Scientist: The surface this antibody Fv covers is the end of a helix, with neighbouring loops and strands, on UPF0102 protein Cpar_0015 from Chlorobaculum parvum.

Target: MHAPQWLGAEGETIAAKYLAAQGYRILDRNYRFHRNEIDIIALDGGVLCFIEVKTRTSIGKGHPAESVTPRKQKEIIRAATGYLAGLDDPWVTCRFDVIAVLAGSLDERSIREYEIEHLKAAFIVADEG

Starting binder: VH: QVQLQESGPGLVKPSETLSLTCTVSGFDISDYALHWVRQAPGKGLEWLGVIYDDDDTEYNTPFTSRLTISVDTSKNQFSLKLSSVTAADTAVYYCARPESEAFAHWGQGTLVTVSS VL: EIVLTQSPDFQSVTPKEKVTITCRASQSVNKYLHWYQQKPDQSPKLLIKHASELESGIPSRFSGSGSGTDFTLTINSLEAEDAATYYCQQSRILPFTFGQGTKLEIK

Predicted starting complex, target first:
């Protein structure tokens, strides 16, 4: 029914190391603002990325951006607003990404084989007042 | 501006340990994962390994028993040690940092020759 | 480990001609395929990232295409300064791997 708690945490660690190996600067993990959380906050050069990590135990197509519901998108955006309010730079370029960690096989408490899909700019903030 | 510079001895005797340092500037070394790549004379490029911002490492399979990558954040430097070298380890050694998945930043490279 | 195979290994080319270099991956790398130029005694220089994105400062005569397993670097009007060795590289999976290289010379 629901995935074990260690699976999500290991998937987030895998995603963070993947991003680091790709040259991202990891700024924060599990950032909270009020009731909302962002899994990974990282810099891609000058672009500030807010990253949702999805860990799945089945390999297949169909975990693209649409697996992040509009409600979850709004939650991520609210947390990102909190993070941005603490910054001095009013001209920060932002991006909202999804990383899917596709577990191929598991050991007792680790992901043994996996694939990464990184969906850059998986959703955008609608212009609103 | 991001800069990387390799340094170390150009000549190493067989069976000894090759030791190189990369000095970086334009960024704090503790904020990024950093890579080593080498190129034997007249040959292609070979990725050796990465050190992460938490000092964890990952090495290319042929080197797992001989390679150590480490960092000295106080000097903004990271290092490569390759033990038990042979003539096959003669190469130009590069330190490199990716940006947006691609190796945008390279040192100038340093030739290390393994010879008696 | 993902093996990248370039073709040709070597090509002698007349200036102003179109040059095509291919890179084939042993398994999909999606768009995580990058192209580098290396001149003698120099470090590699990034030309194209993500299969087709031209790096800042690189002349527009360079272009890239492909995804998955088959990729192409094109130089649309070769100039003398383009004599160099060209490498593809994948960053989808560690260990990162490079093609064996394609050397271009001017006739």
């Amino acid at each position: 029914m629901h995935a074990p708690q260690w699976l999500g945490a290991e998937g987030e660690t895998i995603a963070a190391k993947y991003l680091a190996a790709q040259g991202y600067r990891i700024l924060d993990r599990n950032y909270r603002f009020h009731r909302n959380e962002i899994d990974i906050i990282a810099l891609d050069g000058g672009v500030l990325c807010f990253i949702e990590v999805k860990t799945r135990t089945s390999i297949g197509k169909g975990h693209p951006a649409e697996s992040v519901t509009p409600r979850k998108q709004k939650e991520i955006i609210r947390a990102a607003t909190g993070y941005l309010a603490g910054l001095d730079d009013p001209w920060v370029t932002c991006r909202f990404d999804v990383i899917a960690v596709l577990a191929g096989s598991l050991d007792e408490r680790s992901i043994r084989e996996y694939e990464i899909e990184h969906l850059k700019a998986a959703f955008i903030v609608a212009d609103e007042g | 501006q991001v800069q990387l510079q390799e340094s170390g001895p150009g000549l190493v005797k067989p069976s000894e340990t090759l030791s190189l340092t990369c000095t970086v500037s334009g960024f704090d070394i503790s904020d990024y994962a950093l890579h080593w790549v080498r190129q034997a004379p007249g040959k292609g490029l070979e990725w050796l390994g990465v050190i992460y911002d938490d000092d964890d490492t990952e090495y290319n399979t042929p080197f797992t028993s001989r390679l150590t990558i480490s960092v000295d954040t106080s000097k903004n430097q990271f290092s490569l040690k390759l033990s038990s070298v042979t003539a096959a380890d003669t190469a130009v050694y590069y330190c490199a940092r990716p940006e947006s998945e691609a190796f945008a930043h390279w040192g100038q490279g340093t030739l290390v020759t393994v010879s008696s | 480990e993902i093996v990248l195979t370039q073709s040709p290994d070597f090509q002698s080319v007349t200036p102003k001609e179109k040059v095509t270099i291919t890179c084939r991956a042993s398994q999909s790398v999606n768009k995580y395929l990058h192209w580098y130029q290396q001149k003698p005694d120099q470090s590699p220089k990034l030309l194209i990232k993500h299969a087709s994105e031209l790096e800042s400062g690189i002349p527009s005569r360079f272009s890239g295409s492909g995804s998955g397993t088959d990729f192409t670097l094109t130089i649309n009007s070769l100039e003398a300064e383009d004599a160099a060795t060209y490498y593809c590289q994948q960053s989808r999976i560690l260990p990162f791997t490079f093609g064996q290289g394609t050397k271009l010379e001017i006739k």

Colleague: Every structure and binding outcome here is computed rather than measured. H: and L: mark the binder's heavy and light chains, target residues have no prefix, and numbering runs sequentially along each chain. Each trial alters the parent sequence, the best design so far.

Scientist: What does D to S at position H:28 do to target engagement?

Colleague: Engagement is predicted to be far weaker. H:D28, in CDR-H1, has no steady contact with the target, yet the serine variant cannot be placed reliably against it. The contacts don't explain this loss.

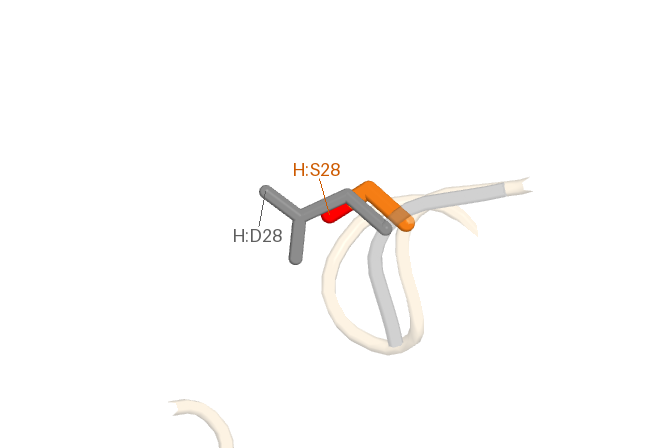
D to S at position H:28, overlaid on the parent pose, with the old side chain gray and the new orange; target residues, blue in close-ups, are too distant to appear. Throughout, dashed lines are the polar contacts of just the one model drawn; the text follows the consensus of the predictions, so the two can differ.

Scientist: Is D to Y at position H:56, with E to D at position H:101, a gain or a loss?

Colleague: A large predicted loss, with no dependable pose. H:D56 in CDR-H2 forms a salt bridge with K17. H:E101 in CDR-H3 forms one with K120 and hydrogen-bonds to Y24 and the Q22 backbone. Tyrosine removes a charge and aspartate shortens the reach, so either could be responsible.

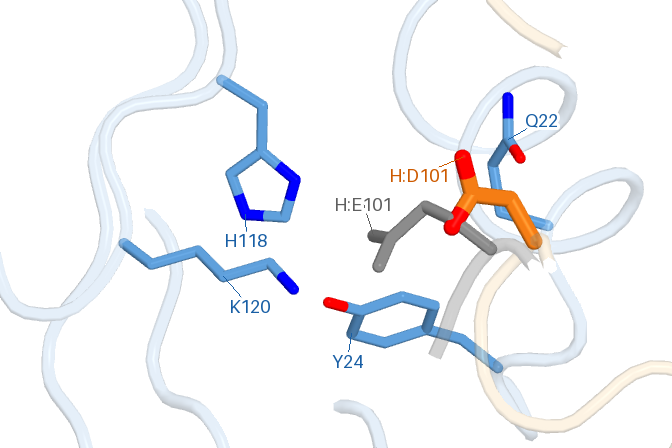
E to D at position H:101, overlaid on the parent pose beside Q22, Y24, H118 and K120.

Scientist: Is binding increased, decreased or unchanged by S to D at position H:100?

Colleague: Sharply decreased in the prediction, and the binder's placement becomes uncertain. H:S100 hydrogen-bonds to D44 through both backbone and side chain. A small hydroxyl probably suits that acidic neighbour better than a larger, negatively charged group.

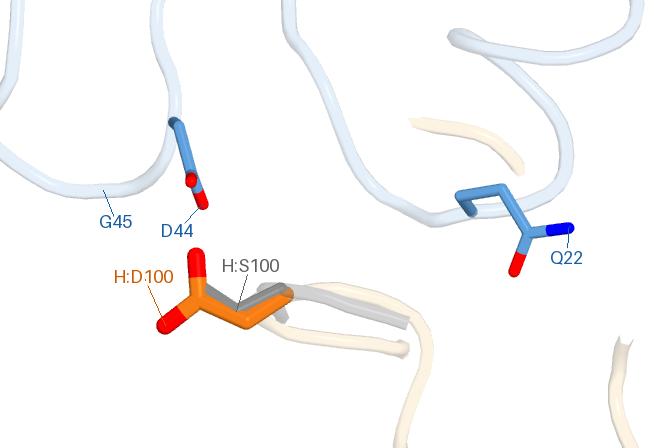
S to D at position H:100, overlaid on the parent pose beside Q22, D44 and G45.

Scientist: After N to L at position L:30, does the binder attach better?

Colleague: No, it is expected to attach far less well, and no convincing complex emerges. L:N30 in CDR-L1 makes no lasting target contact, so the cause is unclear.

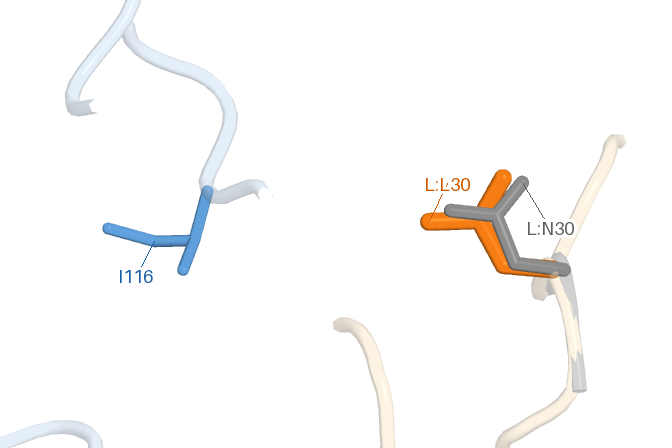
N to L at position L:30, overlaid on the parent pose near I116.

Scientist: Would dropping R to N at position L:92 mean missing a better binder?

Colleague: Yes, it is predicted to bind better, and it joins the parent sequence. L:R92 in CDR-L3 forms a salt bridge with E115, whereas asparagine only grazes Y18. That bridge appears dispensable, though the contacts don't account for the gain.

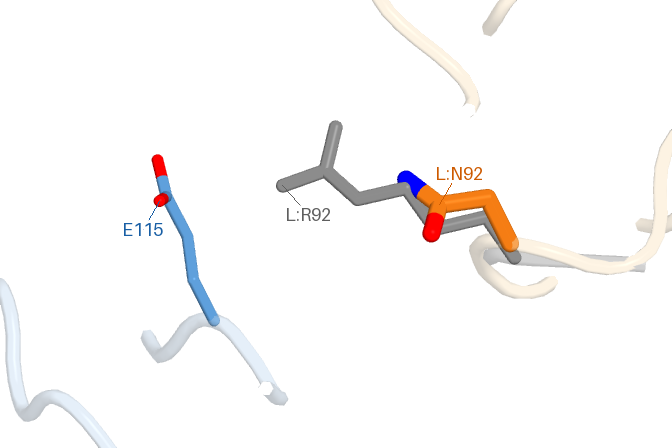
R to N at position L:92, with E115.

Scientist: What consequence for engagement do you predict from D to T at position H:31?

Colleague: Much weaker predicted engagement, without a trustworthy pose. H:D31 in CDR-H1 lies against R25 and forms a salt bridge with it. Neutral threonine cannot supply that pairing, which may explain the loss.

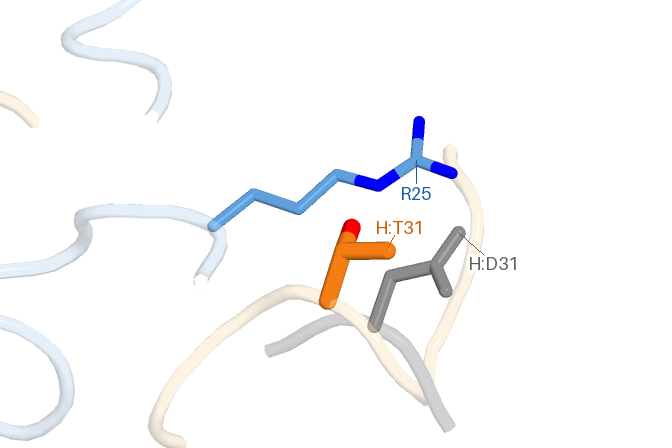
D to T at position H:31, overlaid on the parent pose beside R25.

Scientist: Does Y to S at position H:32 count as a gain or a loss?

Colleague: A heavy loss, as modelled, leaving the pose unresolved. The tyrosine rests against Y24 and R25, and serine is probably too small to replace its broad aromatic surface.

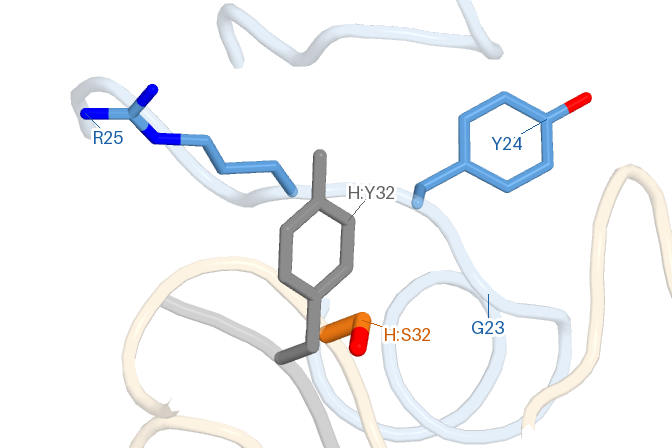
Y to S at position H:32, overlaid on the parent pose beside G23, Y24 and R25.

Scientist: Classify the effect of Y to L at position H:32 together with D to N at position H:56.

Colleague: Predicted binding is greatly decreased, again with no reliable placement. Leucine lacks the flat ring that meets Y24 and R25, while asparagine keeps aspartate's shape but loses the charge that pairs with K17. This trial cannot separate their effects.

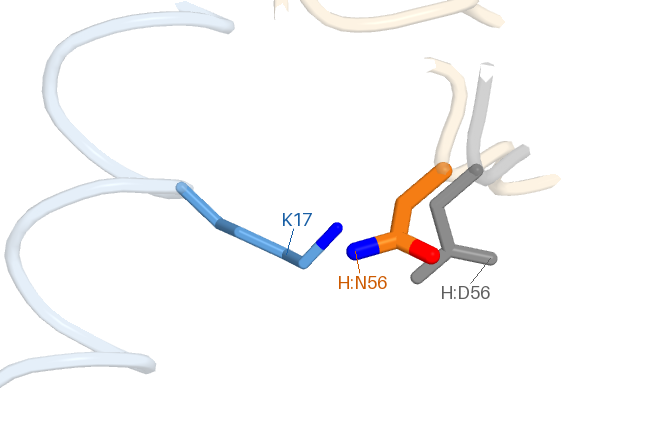
D to N at position H:56, overlaid on the parent pose beside K17.

Scientist: Does the binder attach better after D to F at position H:53?

Colleague: Yes, it is predicted to, and the substitution is carried forward. The CDR-H2 aspartate only brushes I26, whereas phenylalanine settles against A20 and I26. Both are nonpolar, so covering them with a hydrophobic ring is plausibly more favorable than holding a charge nearby.

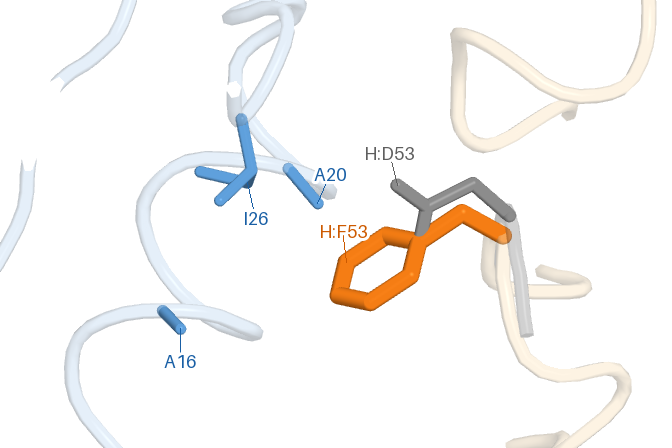
D to F at position H:53, with A16, A20 and I26.

Scientist: Suppose I skip K to N at position L:31, paired with N to R at position L:92. Do I miss a better binder?

Colleague: Yes, computed binding improves, and both enter the parent sequence. Neither residue at L:31 contacts the target consistently. The restored L:R92 skims I116 and E117 as well as Y18, without regaining its E115 bridge. Such faint contacts don't explain the gain, and neither substitution can take sole credit.

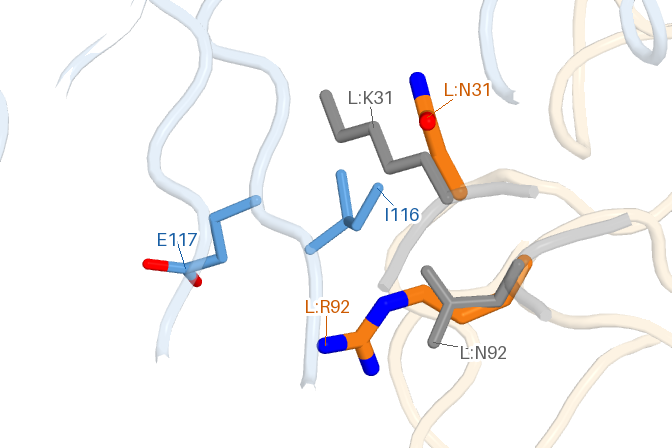
K to N at position L:31 and N to R at position L:92, with I116 and E117.

Scientist: Predict engagement after D to E at position H:31 plus S to L at position H:100.

Colleague: Far weaker, by the prediction. Glutamate preserves the packing and salt bridge with R25. Leucine presses against D44 and G45 but loses serine's hydrogen bond. Elsewhere, L:S91 gains a hydrogen bond to Q22 and L:F96 meets A21. Covering D44 without a polar partner may be costly, but neither substitution is tested alone.

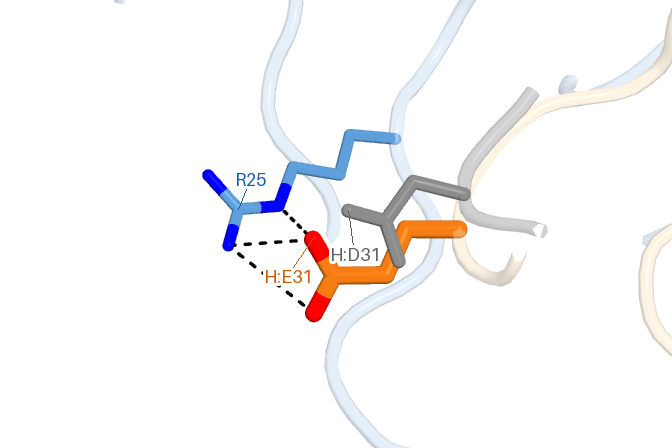
D to E at position H:31, with R25.

Scientist: Is S to N at position H:100, combined with E to Y at position H:101, a gain or a loss?

Colleague: A large computed loss, with the pose in doubt. Tyrosine removes a negative charge close to D44, but also the salt bridge to K120, and asparagine may not reproduce serine's bond to D44. Either change could disrupt the fit of CDR-H3.

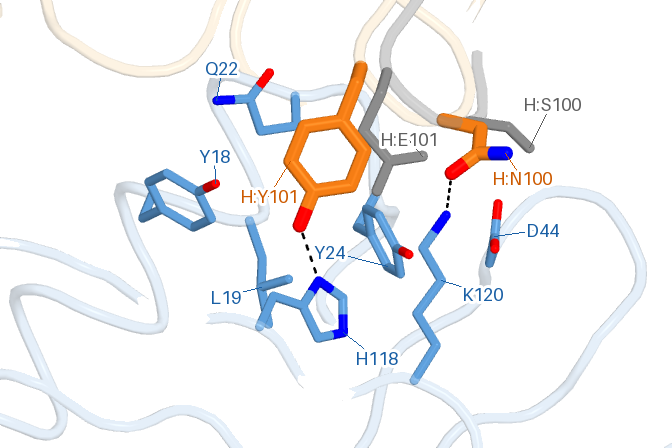
S to N at position H:100 and E to Y at position H:101, with target residues including Q22, Y24, D44 and K120.

Scientist: How would you classify E to V at position H:58?

Colleague: Predicted binding is essentially unchanged, so the parent sequence stays. Neither side chain at this CDR-H2 position holds a target contact, and added packing between H:Y32 and G23 brings no evident benefit.

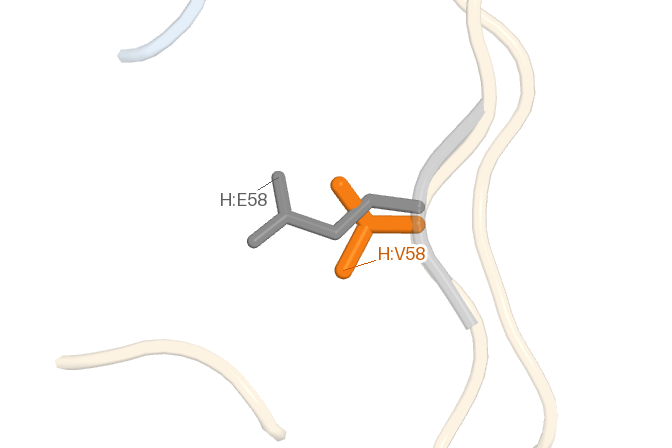
E to V at position H:58, with no target residue close enough to draw.

Scientist: With Y to H at position L:32, is attachment better than before?

Colleague: No, modelled attachment is much poorer. This CDR-L1 tyrosine lightly touches Y18, H118 and K120, while histidine only just reaches Y18. L:F96 gains contact with A21, but H:E101 loses its Y24 hydrogen bond along with its closeness to D44. The larger ring may help keep that glutamate positioned.

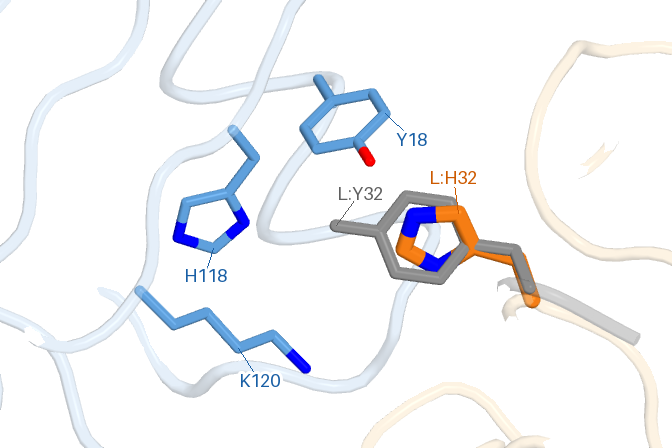
Y to H at position L:32, with Y18, H118 and K120.

Scientist: Would leaving out E to H at position H:101 cost me a better binder?

Colleague: No, drop it; predicted binding declines steeply. Histidine keeps the backbone bond to Q22, and both hydrogen-bonds to and lies against Q22 and Y24. However, the K120 salt bridge disappears and the pose shifts. Alongside the aspartate and tyrosine variants, this suggests that both charge and reach matter.

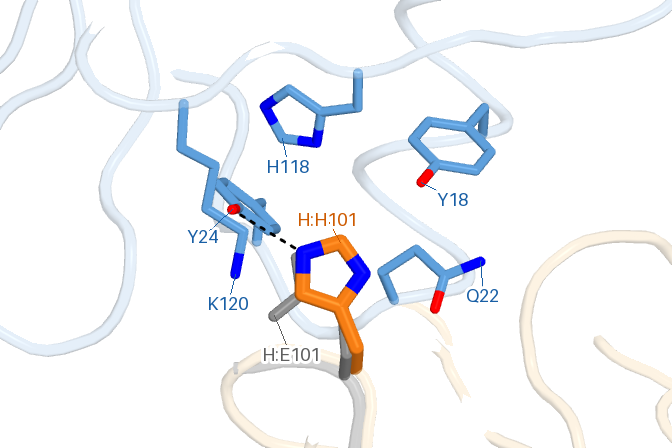
E to H at position H:101, with Y18, Q22, Y24, H118 and K120.

Scientist: What happens to engagement with D to G at position H:55?

Colleague: Little change is predicted, and the parent sequence stands. Neither residue engages the target steadily, unlike the flanking aspartates. Nearby, H:Y52 gains contact with A20 while H:F53 loses contact with A16.

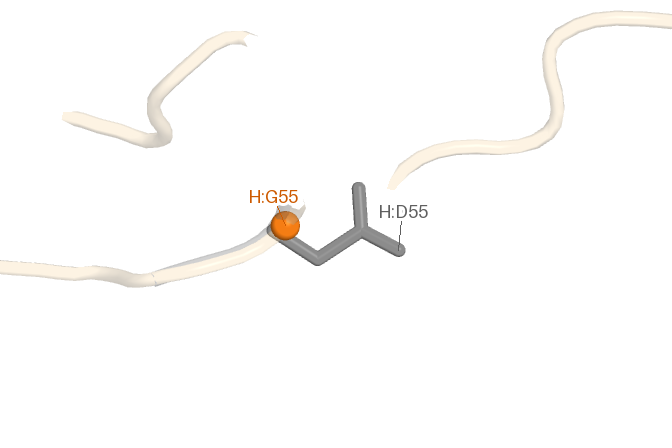
D to G at position H:55, with no target residue near enough to show.

Scientist: Which design comes out best overall?

Colleague: The one carrying D to F at position H:53 and K to N at position L:31, with L:92 back at arginine. It has a confidently modelled interface and is predicted to bind far better than the start.

Final binder: VH: QVQLQESGPGLVKPSETLSLTCTVSGFDISDYALHWVRQAPGKGLEWLGVIYFDDDTEYNTPFTSRLTISVDTSKNQFSLKLSSVTAADTAVYYCARPESEAFAHWGQGTLVTVSS VL: EIVLTQSPDFQSVTPKEKVTITCRASQSVNNYLHWYQQKPDQSPKLLIKHASELESGIPSRFSGSGSGTDFTLTINSLEAEDAATYYCQQSRILPFTFGQGTKLEIK

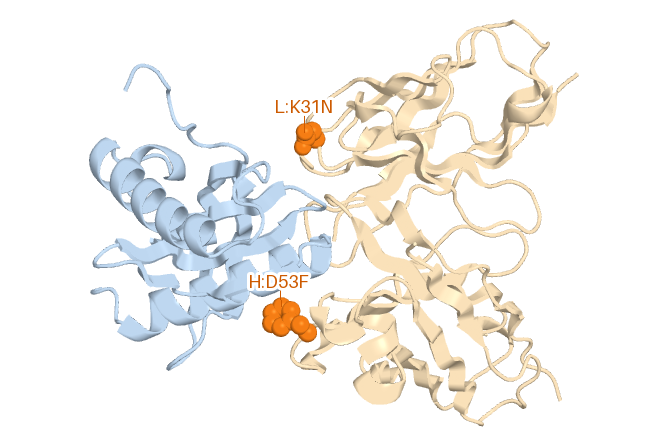
The whole final complex, with the target pale blue, the binder pale orange and side chains that differ from the start as orange spheres.

Scientist: So what does this target want from a binder?

Colleague: The predictions favor nonpolar cover over the helix, surrounded by acids that meet the target's basic residues. H:F53 covers A16, K17, A20 and I26, beside helix contacts from H:A33, H:H35 and H:Y52. H:D31 pairs with R25, H:D54 and H:D56 with K17, and the longer H:E101 with K120. They also favor a small hydroxyl at H:100 facing D44, and tyrosines at H:32 and L:32.

They argue against neutralizing those acids, shortening H:E101, enlarging H:S100 or shrinking either of those two tyrosines, though some of that evidence comes from paired substitutions. H:55 and H:58 tolerate the changes tried, but H:28 and L:30 do not, so a position without target contacts is not automatically free to vary.